# Reading a nanobody interface on a Cytophagales RNA-binding protein

The starting design is a 125-residue nanobody that rests its CDR3 loop against a mostly helical face of an RNA-binding protein from Cytophagales. The target sequence may be just one domain of that protein.

Target: MSYSARNTKSIPMKDAFESFLKVYNLKSKFNETYLVAYWERIMGASIAKRTEKIYIKSGVLFIRLNSAPLSQELLLAKTKLIQLLNTEIGEQVINDVVFI

Starting design: QVQLQESGGGLVQAGGSLRLSCAASGRDSSTNAMGWFRQAPGKEREFVAAINRSDGSTKYVDSVKGRFTISRDNSKNTVYLEMNSLKPEDTAVYYCGAFLGKFLITKRAEDYDYWGQGTQVTVSS

Predicted complex (target, then binder):
Amino acid sequence: MSYSARNTKSIPMKDAFESFLKVYNLKSKFNETYLVAYWERIMGASIAKRTEKIYIKSGVLFIRLNSAPLSQELLLAKTKLIQLLNTEIGEQVINDVVFI
Amino acid sequence: QVQLQESGGGLVQAGGSLRLSCAASGRDSSTNAMGWFRQAPGKEREFVAAINRSDGSTKYVDSVKGRFTISRDNSKNTVYLEMNSLKPEDTAVYYCGAFLGKFLITKRAEDYDYWGQGTQVTVSS
């Protein structure tokens, strides 16, 4: 709001770059938080009910289910699961899924 | 919350046909598999057939393959089981179950979280 001549509060190149990095980092964190927060909506109530632990680390989704047979079915469908999750997120965030 | 209502059971002679229906209602944001199970007296609930409502893929127990056909009508939120060439050993209470999971079909009754009340099918010799 300052000066009207440059009318814009000119942002030094350094500050603009840092702001860009913050937005990018927040977007990445939001995508991970979104997946975890909306796990039931994304995968359905029956799968969510059986999920004991879920988190993302370095592009890998870690899942612990309380049903070994269900884990095996999801493992057999790993490629489709990854595609579903990334489509729901809106970008390629998940590179692999590991059942722990 | 899913509610399931079966219909179409009854008494039929061996070799006959029946069509079971299972209408689903309530919140259905993630229902992907609906299946039919059956239970004869003194036995555990047995998987019969299931269908993935999104892509129409199906699974059947071997003893009904070629005789039973599971199908869906997503506009009515309903799954059907066409039972042909019925045998006395098909006599059971038939239950509709729902597994609210994306893209999976499971044959295990314990994975299905919602069930109908059951409909009796009796095949006389």
């Amino acid at each position: 709001m300052s000066y009207s001549a440059r009318n814009t509060k000119s942002i030094p190149m350094k500050d603009a770059f840092e702001s860009f990095l913050k937005v990018y980092n927040l977007k990445s964190k939001f995508n991970e938080t979104y997946l975890v927060a909306y796990w039931e909506r994304i995968m359905g109530a029956s799968i969510a009910k059986r999920t004991e632990k879920i988190y993302i680390k370095s592009g890998v989704l870690f899942i612990r289910l309380n049903s070994a047979p269900l884990s095996q079915e999801l493992l057999l469908a790993k490629t489709k699961l990854i595609q579903l999750l990334n489509t729901e997120i809106g970008e390629q965030v998940i590179n692999d899924v590991v059942f722990i | 919350q899913v509610q399931l209502q079966e219909s179409g059971g009854g008494l039929v002679q061996a070799g006959g046909s029946l069509r079971l229906s299972c209408a689903a209602s309530g919140r259905d944001s993630s229902t992907n598999a609906m299946g039919w199970f059956r239970q004869a007296p003194g036995k555990e609930r047995e998987f019969v057939a299931a269908i993935n409502r999104s892509d129409g893929s199906t699974k059947y127990v071997d003893s009904v393959k070629g005789r039973f056909t599971i199908s869906r009508d997503n506009s009515k939120n309903t799954v059907y089981l066409e039972m042909n060439s019925l045998k006395p050993e098909d006599t059971a209470v038939y239950y509709c179950g729902a597994f609210l999971g994306k893209f999976l079909i499971t044959k295990r009754a314990e994975d299905y979280d919602y069930w109908g009340q059951g409909t009796q099918v009796t095949v006389s010799s």

Numbering runs sequentially along each chain, with no antibody scheme. The binder's F99, F103 and L104 lie on largely hydrophobic surface, L100 and K102 pair backbone to backbone with the target, and R108, E110, D111 and D113 add polar contacts. All structures and binding effects here are computed, not measured. Every replacement is in the binder, and each variant is built on and compared with the reference, the best design so far.

1. F99R replaces a phenylalanine that lies against the target's S46 and I47. In this binder, it is predicted to reduce binding. No reliable pose emerges, perhaps because a charged side chain is a poor partner for isoleucine.

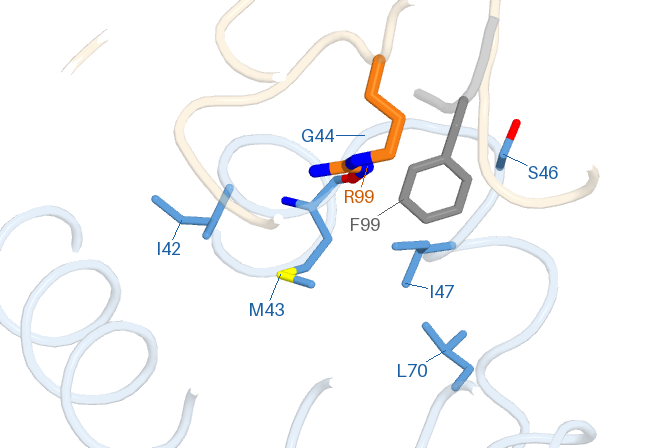
F99R near the target's M43, S46, I47 and L70, with the old side chain in gray, the new one in orange and target residues in blue. Each close-up shows one of several predicted models, with close polar atoms joined by dashes; the text goes by what most predictions agree on, which may be fewer bonds.

2. F99N puts a small amide in place of the same ring on the target's S46 and I47. Set against the reference, this variant is a weaker predicted binder. Its placement is also uncertain, and asparagine probably offers too little nonpolar surface.

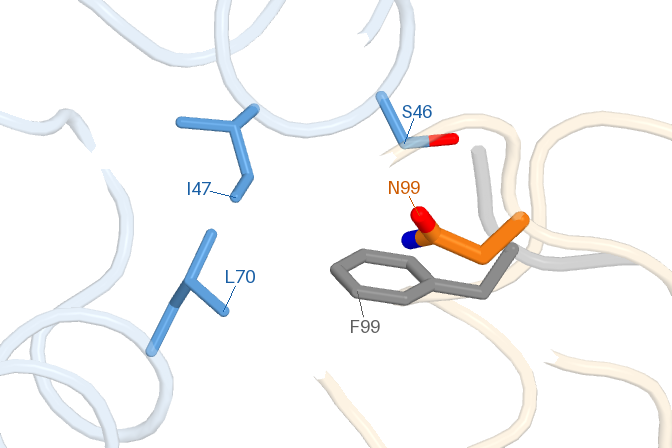
F99N laid onto the reference pose, beside the target's S46, I47 and L70.

3. R108S shortens an arginine that hydrogen-bonds to the target's S67 and touches P69. With it applied, predicted binding is greatly enhanced, and this becomes the reference. Serine still touches P69, while the binder's D111 takes over the bond to S67 and gains a salt bridge with the target's R50. Removing a bulky positive neighbor plausibly frees the aspartate to engage both.

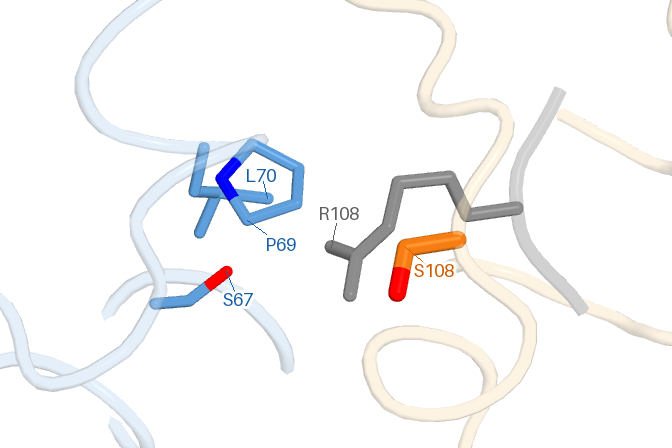
R108S with the target's S67, P69 and L70.

4. G101E+D111E changes a glycine that grazes the target's M43, G44, S46 and I47, plus the aspartate that engages R50, S67 and L70. The pair sharply reduces predicted binding. There is no dependable pose. Glutamate may crowd position 101 or overreach at 111, but the effects cannot be separated.

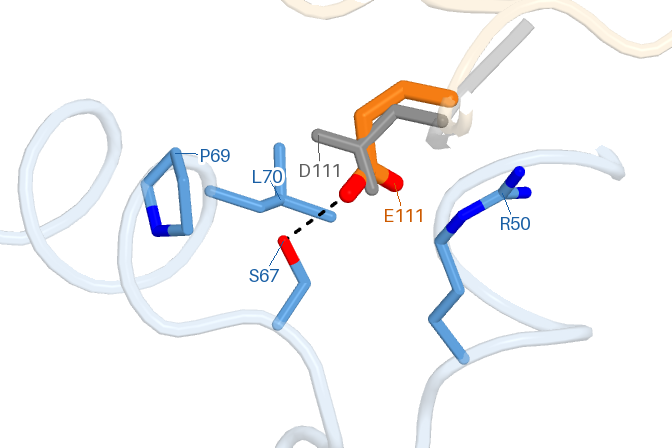
D111E with the target's R50, S67, P69 and L70.

5. L100R+Y112Q replaces a leucine that touches the target's A45 and pairs its backbone with A45 and S46, along with a tyrosine that brushes R50. This variant is expected to be a much weaker binder than the reference. It has no convincing placement. An added positive charge near the target's K49 and R50 could be unwelcome, or the tyrosine may support the loop.

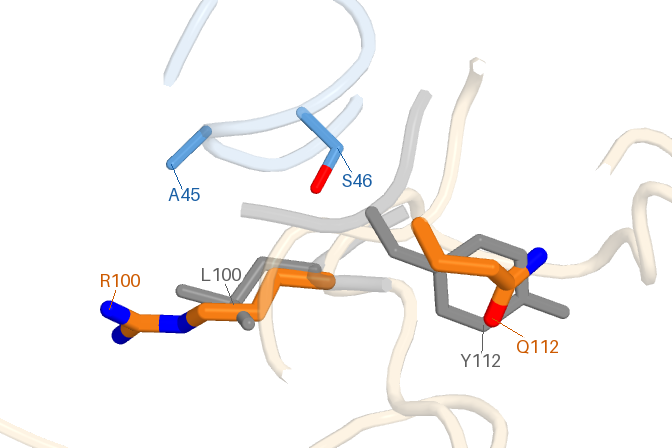
L100R+Y112Q, shown with the target's A45 and S46.

6. F99W+E110F enlarges the ring that, in the reference, touches the target's S46, I47 and L70, and replaces a glutamate whose backbone bonds to R50. With both applied, modelled binding is greatly reduced. The pose is unresolved, and either extra bulk or the loss of an acid near R50 could be responsible.

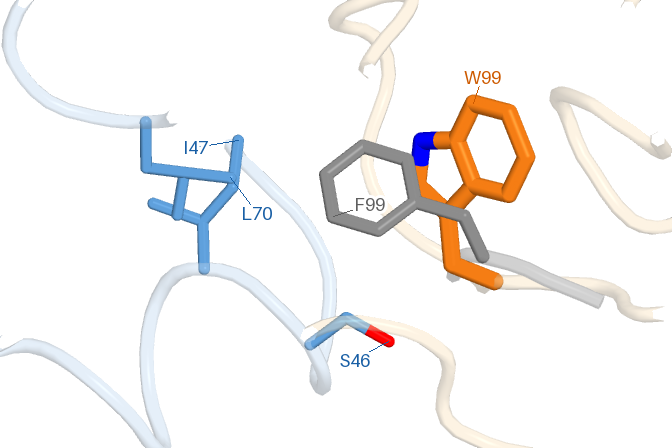
F99W laid onto the reference pose, with the target's S46, I47 and L70.

7. F99I swaps the ring on the target's S46, I47 and L70 for a branched aliphatic side chain. In this binder, it cuts predicted binding heavily. No trustworthy pose results. Hydrophobicity alone seems insufficient, suggesting that the flat shape and reach of phenylalanine matter.

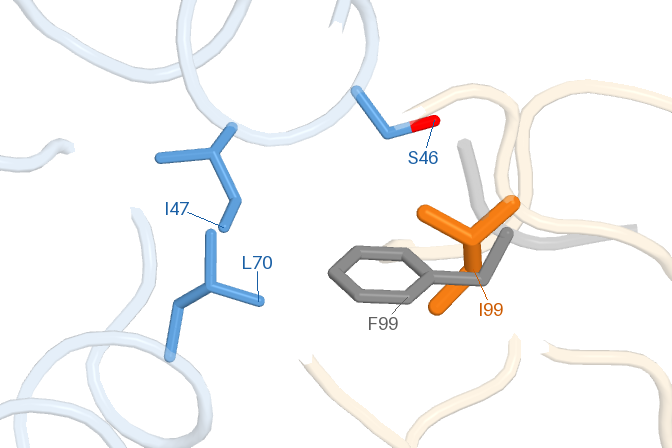
F99I laid onto the reference pose, with the target's S46, I47 and L70.

8. F99Y adds a hydroxyl to that same ring on the target's S46, I47 and L70. The variant is a far weaker predicted binder than the reference. The pose shifts as Y99 hydrogen-bonds to the backbone of the target's M43. The binder's K102 and F103 pair with the target's I42 backbone, and K102 forms a salt bridge with the target's E88, but L100 loses its backbone pairing with A45 and S46. Satisfying the hydroxyl apparently pulls the loop out of register.

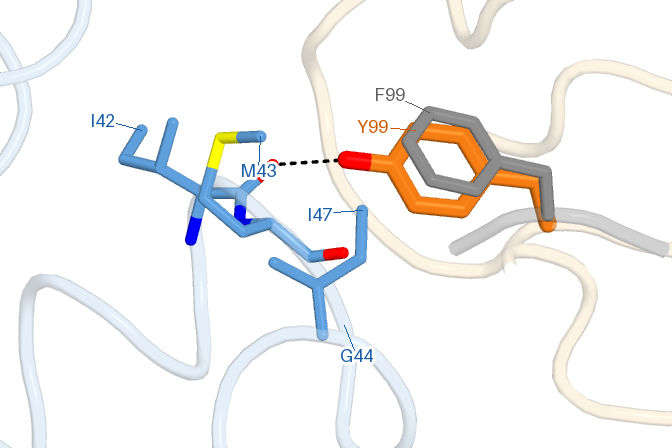
F99Y with the earlier binder laid onto the new pose, near the target's I42, M43, G44 and I47.

9. S29F+G101S changes a CDR1 serine with no steady target contact and the glycine skimming the target's M43, G44, S46 and I47. With these applied, predicted binding is roughly maintained, and the reference stays. F29 makes no lasting contact and S101 only grazes the surface, while the binder's K102 loses its backbone bond and packing with the target's M43. A small side chain seems tolerable at 101.

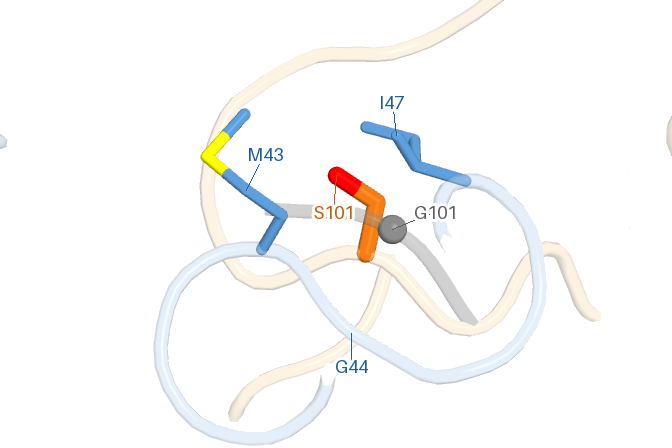
G101S beside the target's M43, G44 and I47.

10. F99W+D111E alters both the ring on the target's S46, I47 and L70 and the aspartate holding R50 and S67. Together they strongly reduce predicted binding. Both new residues keep most of the old contacts, and the binder's K102 gains a bond to the target's R41 backbone. However, L100 loses its backbone pairing with the target's S46, and S108 leaves P69. One or both larger side chains may be nudging the loop off its seat.

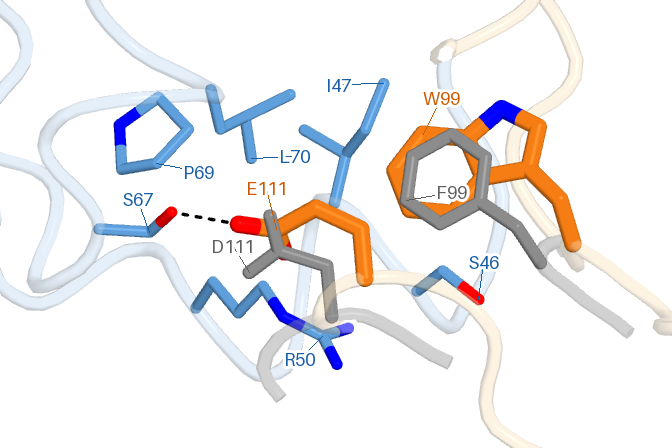
F99W+D111E with the target's S46, I47, R50, S67 and L70.

11. F103E replaces a ring nestled among the target's M43, A77, K80, L81 and L84. Against the reference, this variant is computed to be a much weaker binder. It finds no clear pose. Even with K80 nearby, putting a carboxylate on so hydrophobic a patch is probably costly.

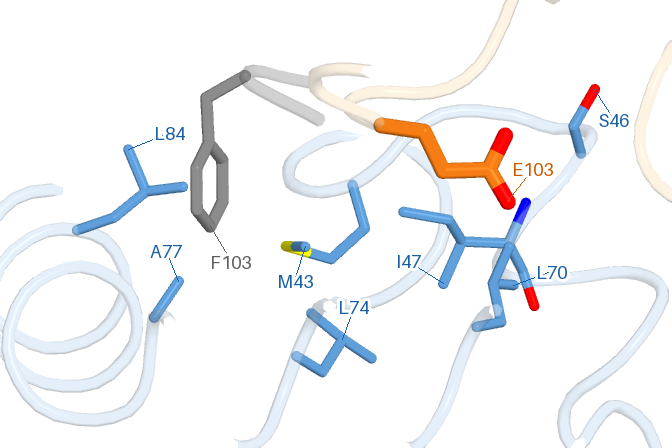
F103E laid onto the reference pose, near the target's M43, L74, A77 and L84.

12. E110S+Y112F changes the glutamate whose backbone bonds to the target's R50 and the tyrosine lightly touching it. With both applied, expected binding falls steeply. No reliable pose remains, which such modest side-chain contacts do not explain. The charge or the hydroxyl might help shape CDR3.

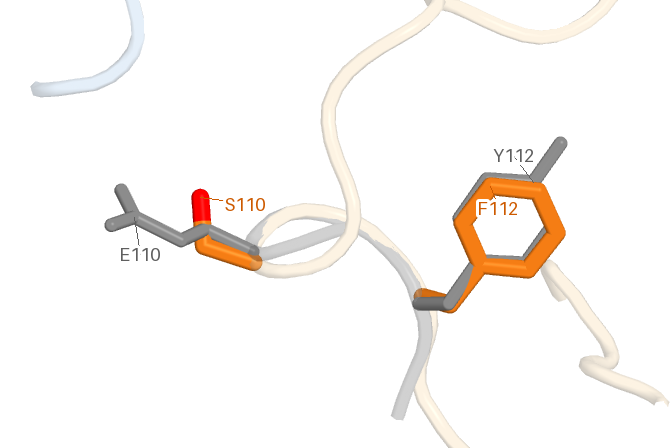
E110S+Y112F laid onto the reference pose, with no target residue close enough to draw.

13. L100Y replaces the leucine that touches the target's A45 and pairs with the A45 and S46 backbone. In this binder, it leaves predicted binding about the same, so the reference stays. Tyrosine keeps all those contacts, suggesting that the main chain does most of the work here.

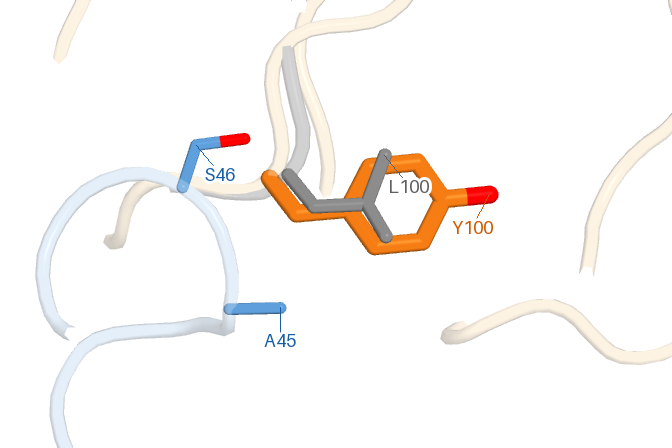
L100Y with the target's A45 and S46.

14. K102D+F103Y reverses the charge of a lysine that touches and backbone-pairs with the target's M43, and adds a hydroxyl to the ring among M43, A77, K80, L81 and L84. This variant is a far weaker predicted binder than the reference. Its pose is uncertain. Aspartate lacks the long aliphatic stem of lysine, and the hydroxyl may lack a partner, so either could be the cause.

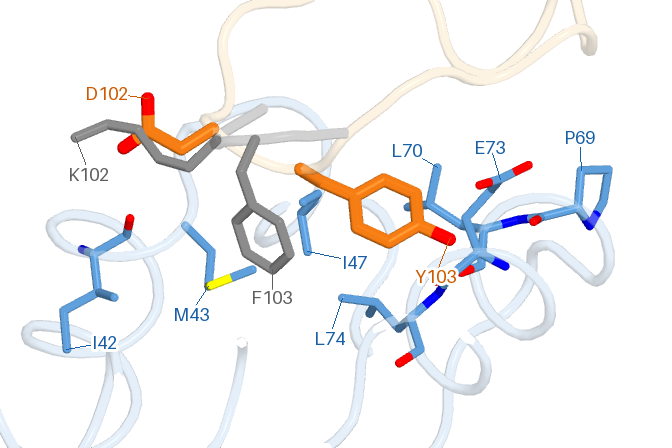
K102D+F103Y laid onto the reference pose, near the target's I42, M43, L70 and L74.

15. D55G+L100N changes a CDR2 aspartate with no steady target contact and the leucine at the target's A45 and S46. With these applied, predicted binding is enhanced, making this the new reference. G55 still makes no lasting contact. N100 keeps the backbone bonds and touches the target's G44 instead of packing on A45, while the binder's F103 loses contact with M43. These contacts do not clearly explain the gain, and neither replacement can be credited alone.

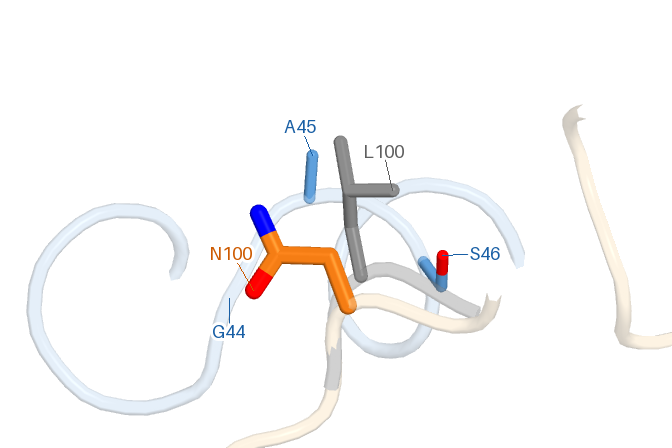
L100N with the target's G44, A45 and S46.

16. G101L+S108G enlarges the glycine grazing the target's M43 and I47 and trims the serine on P69. The pair greatly reduces predicted binding. L101 occupies the target's S46, I47 and L70, and the binder's F99 loses all three. G108 hardly reaches P69. New contacts from N100 to the target's A45, and from F103 and L104 to M43, do not compensate. Leucine probably displaces the phenylalanine, though the lost serine may contribute.

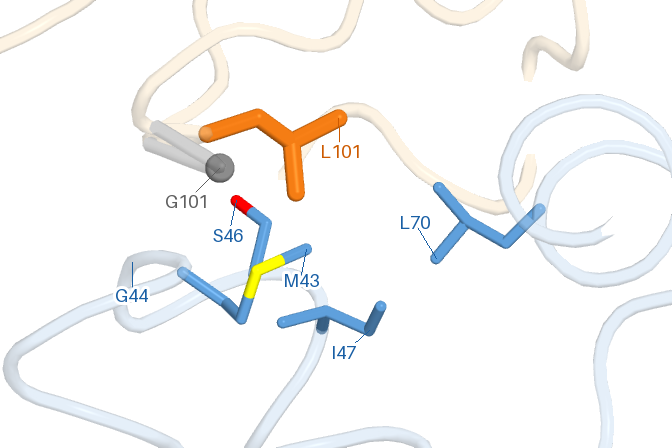
G101L among the target's M43, G44, S46, I47 and L70.

The best design is variant 15, which carries D55G+L100N+R108S. It has a confidently modelled interface and is predicted to bind far better than the starting design.

Final design: QVQLQESGGGLVQAGGSLRLSCAASGRDSSTNAMGWFRQAPGKEREFVAAINRSGGSTKYVDSVKGRFTISRDNSKNTVYLEMNSLKPEDTAVYYCGAFNGKFLITKSAEDYDYWGQGTQVTVSS

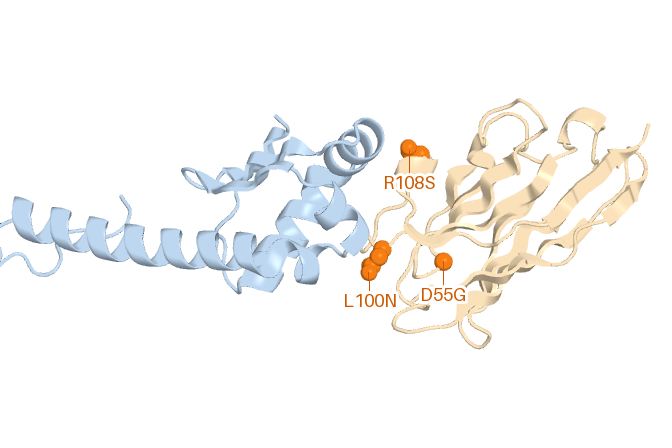
The whole final complex, with the target in pale blue, the binder in pale orange and side chains that differ from the start as orange spheres.

The predictions favor a CDR3 that combines hydrophobic packing with backbone pairing. At binder position 99 they favor phenylalanine, lying on the target's S46, I47 and L70, over every alternative tried. F103 covers the target's A77, K80 and L84, with L104 beside it on I47, E73 and L74. Position 100 accepts leucine, tyrosine or asparagine, all of which preserve backbone bonds to the target's A45 and S46, while 101 seems best kept small.

On the polar side, they favor serine over arginine at 108, with D111 engaging the target's R50 and S67. The best design also pairs its D113 with the target's K49 and R50, and its K59 with E73, though neither position was varied. The predictions argue against an acid at 103, bulk at 101 and changes that upset the backbone pairing at 100. K102, E110, D111 and Y112 are safest retained, although each was replaced only alongside another change.